The target is a DinB family protein from Exiguobacterium.

Target sequence: MPDKTNTLHLFSTYLEWLDSLIDIDEATWDTPLATGKWSMKAIILHMTNWDDYLMRETVPALQTGREVVFPEFDAFNQRAIDQVERGISSHDVLAEARSTRQTLIESIERRGTLSADAEATLFHILEEFIEHDRHHEHQIDTFLHRSGQEKPS

Starting nanobody, numbered sequentially along the chain: QVQLQESGGGLVQAGGSLRLSCAASGGIIKPNAEAWFRQAPGKAREFAAGINVGRGSTDYEDSVKGRFTISRDNAKNTMYLQMNSLKPEDTAVYYCAAGLGLIDEDPFDEKYFKYWGKGTQVTVSS

A model of the two together, with the target as the first chain:
């Protein structure tokens, strides 16, 4: 069984990473990471959309003994591109990402008593999402370094 | 816990065909991504074919395109890999895997597949 306190801590470190992006200029936020790739805005919105899904669908499913169903990933992941195309500021992307992750962490902390299987399932999903966080954090950090846009510490 | 069981491996002559099956059972999670990975002797495990469970769309590693077909029977909760025009270089242990398509640009990245079968050997003789 994973260490639940450590897993929640690692899940929360995304918030600190988001804070490091505050002073990155808007043009950098809009630049695709490479030809044909997503921008920082799209990537962070994508992570926010998955956090929102966990909060609205996954945690409640586990609390009520329902099967955890994940959406068809192509259509779901396209939502971030659509949001960027409608014109969202980097400030709003960061605000939504931070608020959604914070609310999700709070909902997990207030989850109540789950079955042993549901509890284990929740924390295995969180570990996978931490790996997902690290993947995208690394992508963006590498892009910022190459672009001469270093994050403030 | 989701359990995956491969079947259909074996020995086949070059130019021949095999169909692999992967039956899924159990667990609280319904994964949205399924794939076949293979590991040739002395080599790293590599992606072969993947399927978006909800949409049915597929992706293939270049060396198997046109020869391998991934499909799914949703009623049986079973994924298949039809392997035609087999070559000796297709010799490998084939693993079925399931995961969550979280990565926007690489939904079939091996590291995001958390549910794995034990593997089935495919041997293609010349």
């Amino acid at each position: 069984m994973p260490d639940k306190t450590n897993t929640l801590h690692l899940f929360s470190t995304y918030l600190e990473w988001l804070d490091s992006l505050i002073d990155i200029d808007e043009a950098t936020w809009d630049t695709p990471l490479a030809t044909g790739k997503w921008s920082m805005k799209a990537i962070i919105l994508h992570m926010t959309n998955w956090d929102d899904y966990l909060m609205r669908e996954t945690v409640p499913a586990l609390q009520t003994g329902r099967e955890v169903v994940f959406p068809e990933f192509d259509a779901f992941n396209q939502r971030a591109i659509d949001q960027v195309e409608r014109g969202i500021s980097s400030h709003d992307v960061l605000a939504e990402a931070r608020s959604t992750r914070q609310t999700l962490i709070e909902s997990i902390e207030r989850r109540g008593t789950l079955s042993a299987d549901a509890e284990a399932t929740l924390f295995h999903i969180l570990e996978e999402f931490i790996e997902h966080d690290r993947h995208h954090e690394h992508q963006i950090d590498t892009f910022l370094h190459r672009s001469g846009q270093e994050k403030p510490s | 816990q989701v359990q995956l069981q491969e079947s259909g491996g074996g020995l086949v002559q070059a130019g021949g065909s095999l169909r692999l099956s992967c039956a899924a059972s159990g667990g609280i999670i319904k994964p949205n991504a399924e794939a076949w990975f293979r590991q040739a002797p002395g080599k790293a495990r590599e992606f072969a074919a993947g399927i978006n469970v909800g949409r049915g769309s597929t992706d293939y590693e270049d060396s198997v395109k046109g020869r391998f077909t991934i499909s799914r029977d949703n009623a049986k909760n079973t994924m298949y890999l039809q392997m035609n025009s087999l070559k000796p270089e297709d010799t490998a242990v084939y693993y079925c895997a399931a995961g969550l398509g979280l990565i926007d640009e690489d939904p079939f990245d091996e590291k995001y597949f958390k549910y794995w079968g034990k593997g089935t050997q495919v041997t293609v003789s010349s």

All structures and binding outcomes here are computed predictions rather than measurements.

## Step 1: Y112A

The binder's Tyr112, in the CDR3 loop, rests against target Glu131 and His135. What happens when it becomes alanine?

Result: The design ranks far lower than the start. Ala112 only grazes target Glu128, probably because a methyl group cannot span the gap the ring fills.

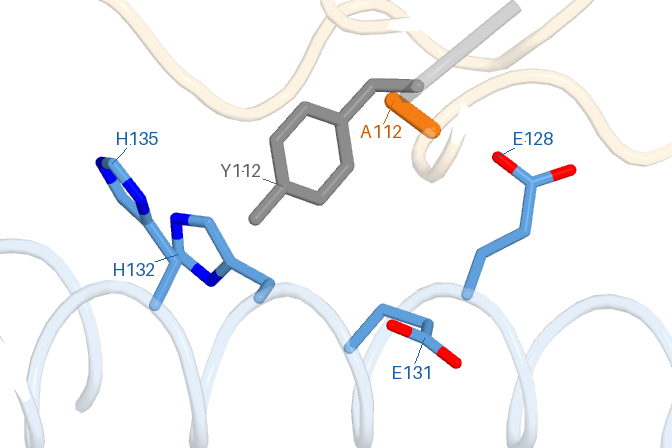
Y112A near target Glu131 and His135, with the old side chain gray, the new one orange and target residues blue. Dashes in these pictures mark polar contacts in a single prediction; the text goes by what most predictions agree on, which may be fewer bonds.

## Step 2: I29F

In the binder's CDR1, Ile29 touches target Val68, Thr121 and Ile125. How does phenylalanine fare here?

Result: The swap is expected to hurt. Phe29 keeps the first two contacts but loses Ile125, suggesting that a broad, rigid ring fits this patch less well.

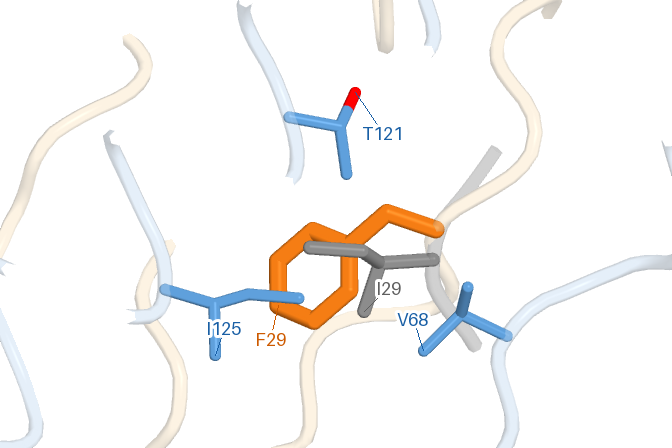
I29F beside target Val68, Thr121 and Ile125.

## Step 3: I28L and I29V

The binder's Ile28 lies against target Val68, Asp117, Ala118 and Thr121. What if it becomes leucine while its neighbor Ile29 shrinks to valine?

Result: The pair ranks higher and becomes the best design so far. Leu28 stops packing against Val68 but keeps their backbone hydrogen bond. Val29 trades target Val68 and Thr121 for Phe70, retaining Ile125. The reshaped hydrophobic pair may fit more comfortably, though this step cannot credit either swap alone.

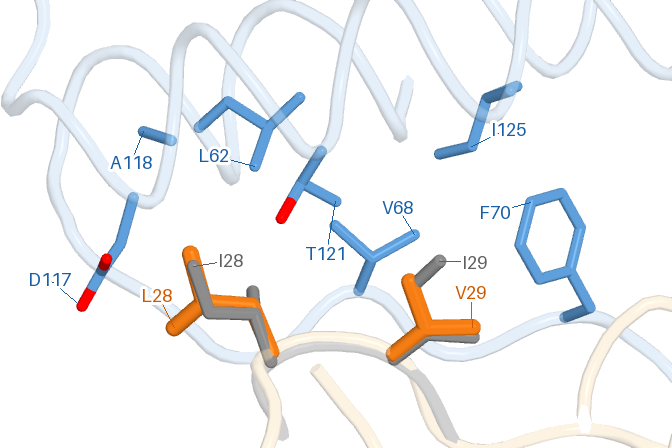
I28L and I29V among target Val68, Phe70, Thr121 and Ile125.

## Step 4: L28S and E105Q

Binder Leu28 contacts target Asp117, Ala118 and Thr121, while CDR3's Glu105 hydrogen-bonds to target His135 and Gln139. What do serine and glutamine do in their places?

Result: This is a much poorer predicted binder. Ser28 hydrogen-bonds to Thr121 but loses the packing, and Gln105 turns to target Gly36, Lys37 and Trp38. Either change could be responsible.

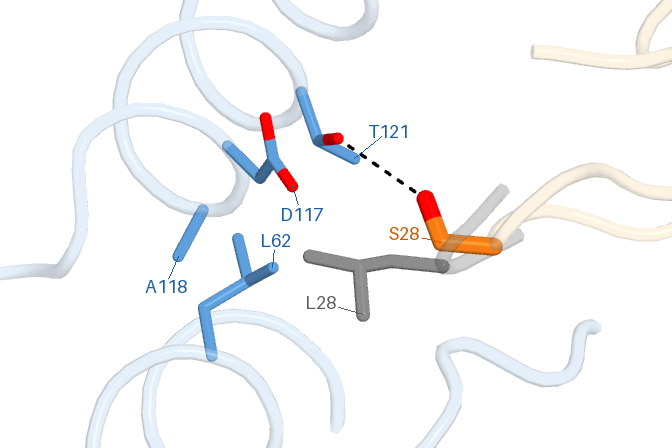
L28S near target Asp117, Ala118 and Thr121.

## Step 5: G54Q

Gly54, in the binder's CDR2, hardly reaches target Glu72. What does adding a glutamine side chain do?

Result: The swap is expected to help, and it is carried forward. Gln54 lies against target Phe73 and hydrogen-bonds to the backbone of Pro71 and Phe73. This new anchor seems to outweigh the hydrogen bonds lost by binder Lys30 and Asn32.

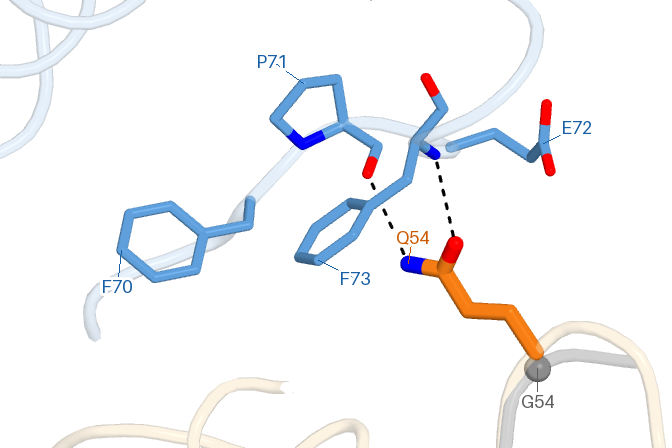
G54Q beside target Pro71, Glu72 and Phe73, with the old binder laid onto the new pose.

## Step 6: L100E

The binder's Leu100, in CDR3, nestles among target Phe70, Ile125, Glu128 and Phe129. How does glutamate compare?

Result: It ranks far lower. The complex cannot be modelled reliably, so the new contacts are unknown. A negative charge probably sits badly among hydrophobic residues and beside another glutamate.

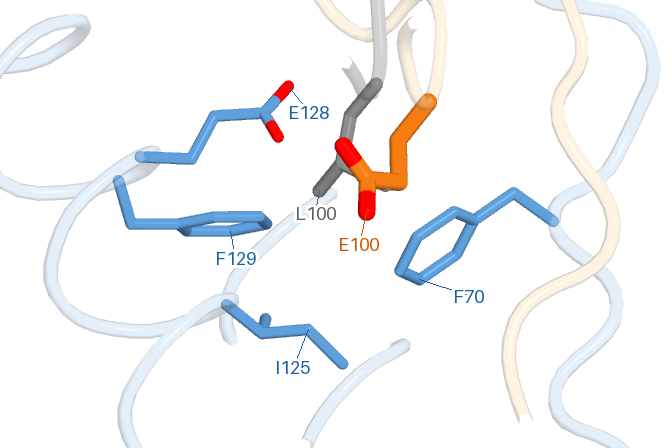
L100E with target Phe70, Ile125, Glu128 and Phe129.

## Step 7: L102N

Further along CDR3, Leu102 meets target Phe73, Glu128, Phe129 and His132. What if it becomes asparagine?

Result: The design is a poorer predicted binder. Asn102 merely brushes Phe73, and its polar amide is likely a weak substitute for leucine against aromatic rings.

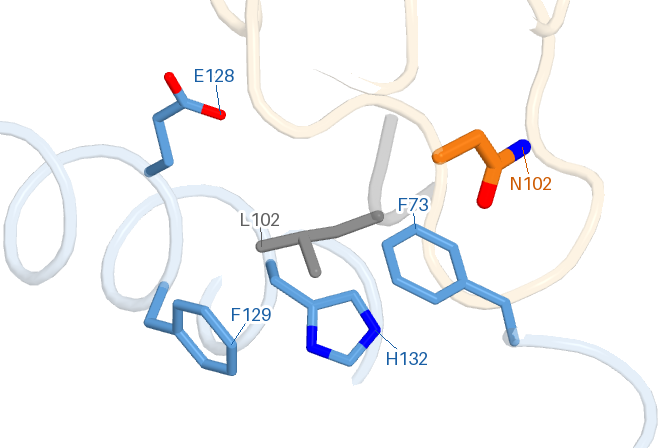
L102N with target Phe73, Glu128, Phe129 and His132.

## Step 8: I103M and K111E

In CDR3, Ile103 leans on target His132 and His135, while Lys111 skims target Glu131. What follows from swapping in methionine and glutamate?

Result: Together they are expected to hurt badly. The binder shifts position, with Met103 moving to target Phe73 and Asn77 and Glu111 hydrogen-bonding to His135. The rearrangement may be the cost, but the swaps' effects cannot be separated.

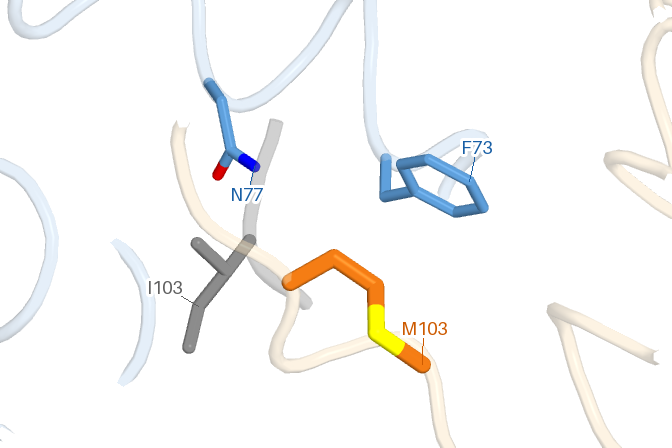
I103M near target Phe73 and Asn77, with the old binder laid onto the new pose.

## Step 9: K114S

Lys114, late in the binder's CDR3, lies along target Glu127 and Glu128. How does a short serine compare?

Result: It ranks higher, so K114S joins the best design so far. Ser114 touches target His124 and hydrogen-bonds to Glu128, while binder Gln1 gains a bond to the backbone of target Asp117. Even beside acidic residues, a well-placed hydroxyl may offer more than a flexible lysine with no salt bridge.

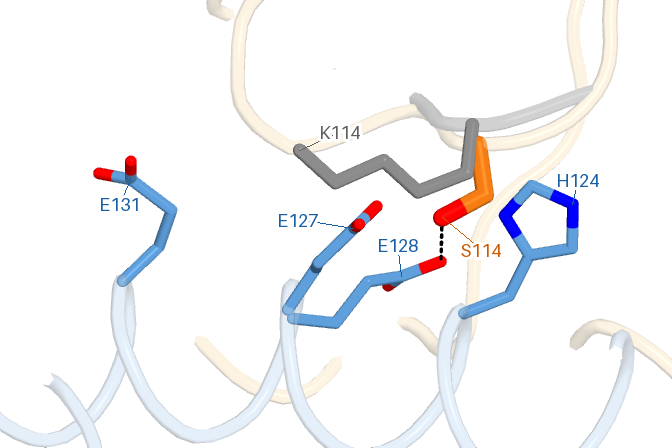
K114S near target His124, Glu127 and Glu128.

## Step 10: V29I

Binder Val29 now touches target Val68, Phe70 and Thr121. What happens if the original isoleucine returns?

Result: The reversal is expected to hurt. Ile29 adds target Ile125, but binder Gln1 and Leu28 both lose Thr121. The extra bulk may nudge them out of place.

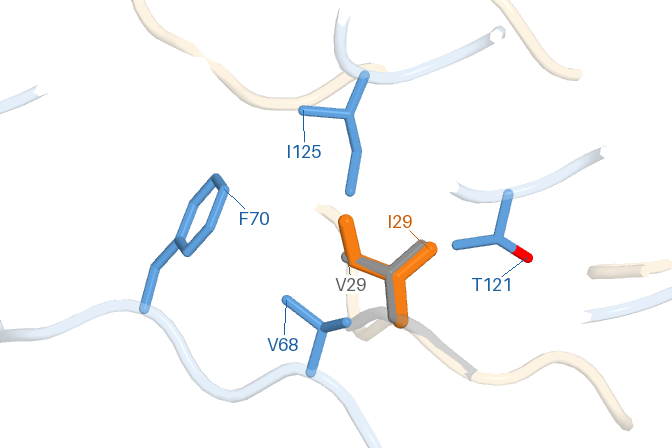
V29I among target Val68, Phe70, Thr121 and Ile125.

## Step 11: G99R

Gly99, in the binder's CDR3, has only a glancing contact with target Glu128. What does a positively charged arginine do there?

Result: The design ranks far lower. Arg99 forms no salt bridge and stays at the fringe of Glu128, while binder Gln1 loses hydrogen bonds to target Asp117 and Thr121. The loop may need glycine's small size or flexibility.

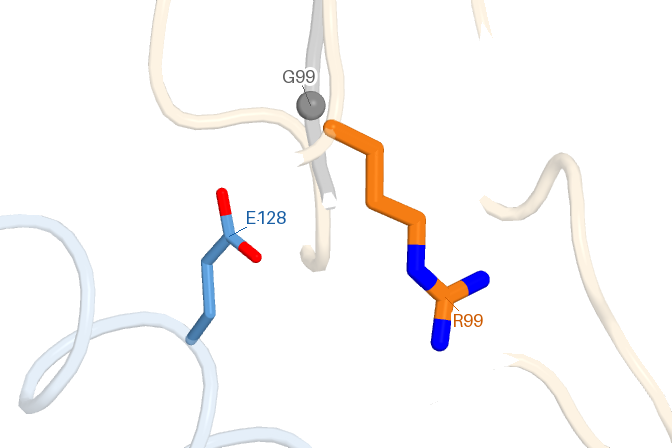
G99R beside target Glu128.

## Step 12: I103L

Binder Ile103 still rests on target His132 and His135. Does changing it to its isomer, leucine, matter?

Result: It makes a poorer predicted binder. Leu103 keeps His132 and reaches target Trp50, Phe129 and Asn77, but leaves His135. Binder Leu100 loses Phe129 and Leu102 loses target Glu128, so the gains appear to come at the neighbors' expense.

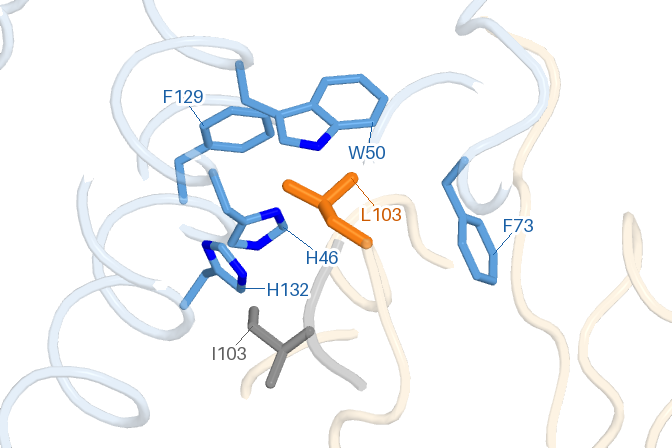
I103L near target Trp50, Phe129 and His132, with the old binder laid onto the new pose.

## Step 13: L100H

How does histidine do in place of binder Leu100, amid target Phe70, Ile125, Glu128 and Phe129?

Result: The swap is expected to hurt a great deal. His100 keeps Phe70 and hydrogen-bonds to Glu128, but loses Ile125 and Phe129. A polar bond apparently cannot replace that hydrophobic contact.

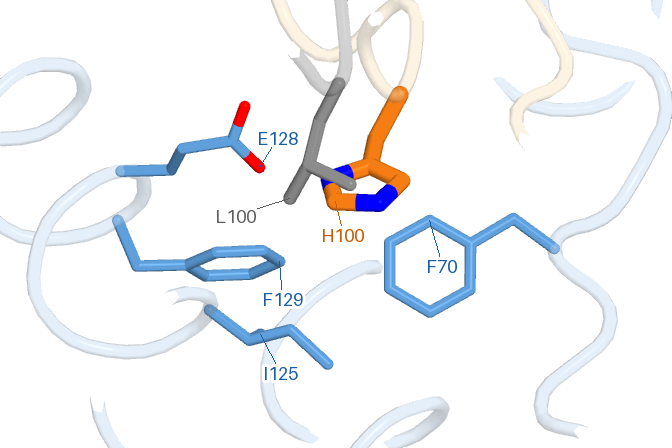
L100H with target Phe70, Ile125, Glu128 and Phe129.

## Step 14: G99L

What if binder Gly99, scarcely in contact with target Glu128, becomes an uncharged leucine?

Result: This ranks far below the best design so far. Leu99 does settle against Glu128, but binder Gln1 loses the same bonds as with arginine. That points to bulk or backbone shape, more than charge, as the likely problem.

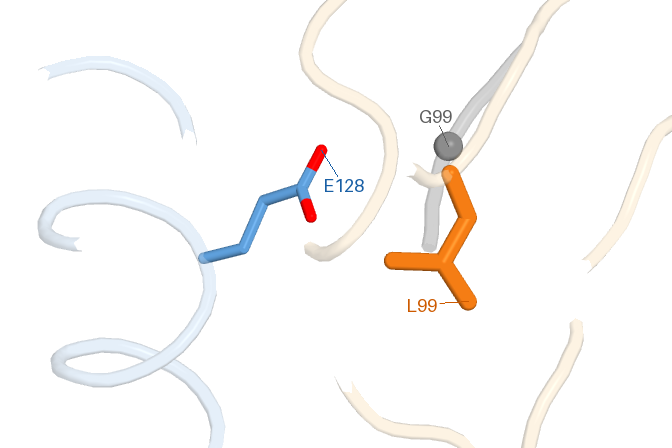
G99L beside target Glu128.

## Step 15: L100G

Binder Leu100 spans target Phe70, Ile125, Glu128 and Phe129. What happens with its side chain removed altogether?

Result: Glycine gives a much poorer predicted binder. Only faint contacts with Phe70 and Glu128 remain, and the binder moves on the target. As with glutamate and histidine, the likely cause is the loss of a hydrophobic anchor.

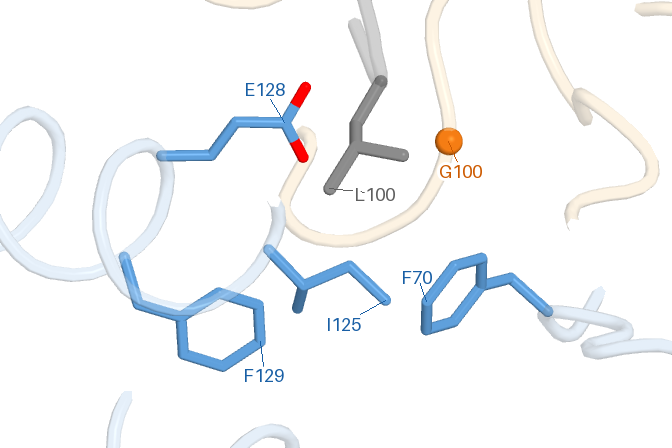
L100G with target Phe70, Ile125, Glu128 and Phe129.

## Step 16: R55H

Arg55, in the binder's CDR2, forms a salt bridge with target Asp74. How does histidine compare?

Result: It ranks lower. His55 hydrogen-bonds to target Glu72 and Asp74, but a mostly neutral ring probably suits this acidic patch less than arginine does. Binder Gln1 also loses hydrogen bonds.

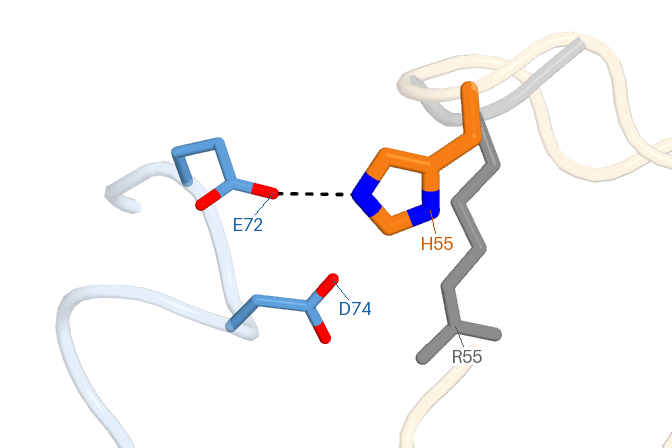
R55H near target Glu72 and Asp74.

## Step 17: Y112H

Binder Tyr112 now rests against target Glu131. What does histidine's smaller ring do here?

Result: The swap is expected to hurt severely. His112 only skims target Glu128 and Glu131, and binder Gln54 loses its bonds to the target backbone. As with alanine, tyrosine's reach seems to be what is missing.

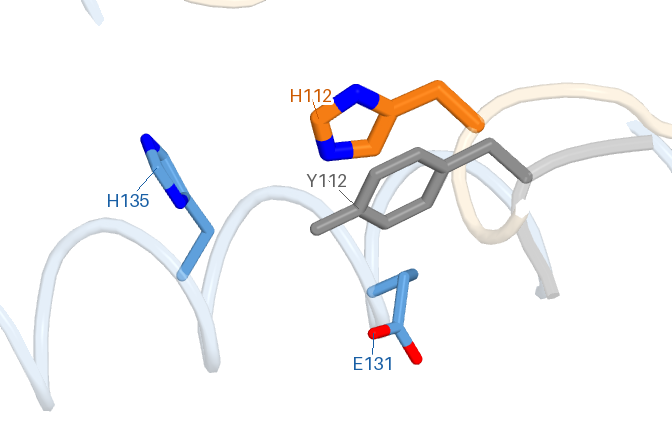
Y112H near target Glu131 and His135.

## What this target wants

The best design overall comes from step 9. It carries I28L, I29V, G54Q and K114S and ranks far higher than the start, with a confidently predicted interface.

Final sequence: QVQLQESGGGLVQAGGSLRLSCAASGGLVKPNAEAWFRQAPGKAREFAAGINVQRGSTDYEDSVKGRFTISRDNAKNTMYLQMNSLKPEDTAVYYCAAGLGLIDEDPFDEKYFSYWGKGTQVTVSS

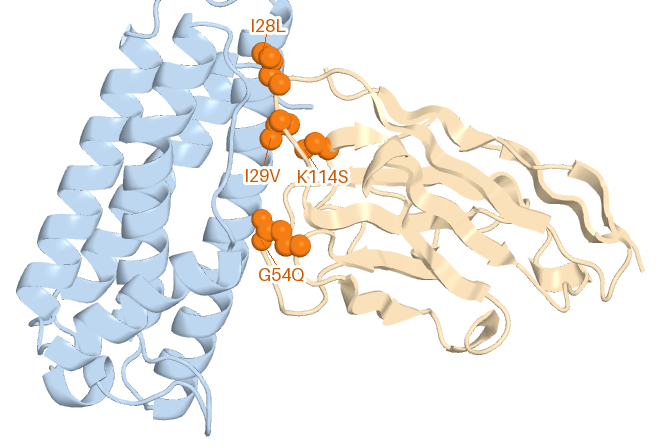
The final complex, with the target pale blue, the binder pale orange and side chains that differ from the start as orange spheres.

The predictions favor a hydrophobic center in the binder's CDR3: Leu100 against target Phe70, Ile125 and Phe129, Leu102 against Phe73, Phe129 and His132, and Ile103 against His132 and His135. Nearby, they prefer glycine at binder position 99 and a full tyrosine at 112. In CDR1 they favor the aliphatic pair Leu28 and Val29, with position 29 kept small.

Around that center, the predictions reward polar groups with specific partners. Binder Gln54 bonds to the target backbone at Pro71 and Phe73, Arg55 pairs with target Asp74, and Ser114 bonds to target Glu128. Binder Gln1 and Glu105 add hydrogen bonds, though neither is tested alone.

The swaps to avoid, by these predictions, put polar residues in the hydrophobic center, strip the side chain from 100, add bulk at 29 or 99, shorten 112 or weaken the positive charge at 55. Extra contacts at one position are also a poor guide when its neighbors lose theirs.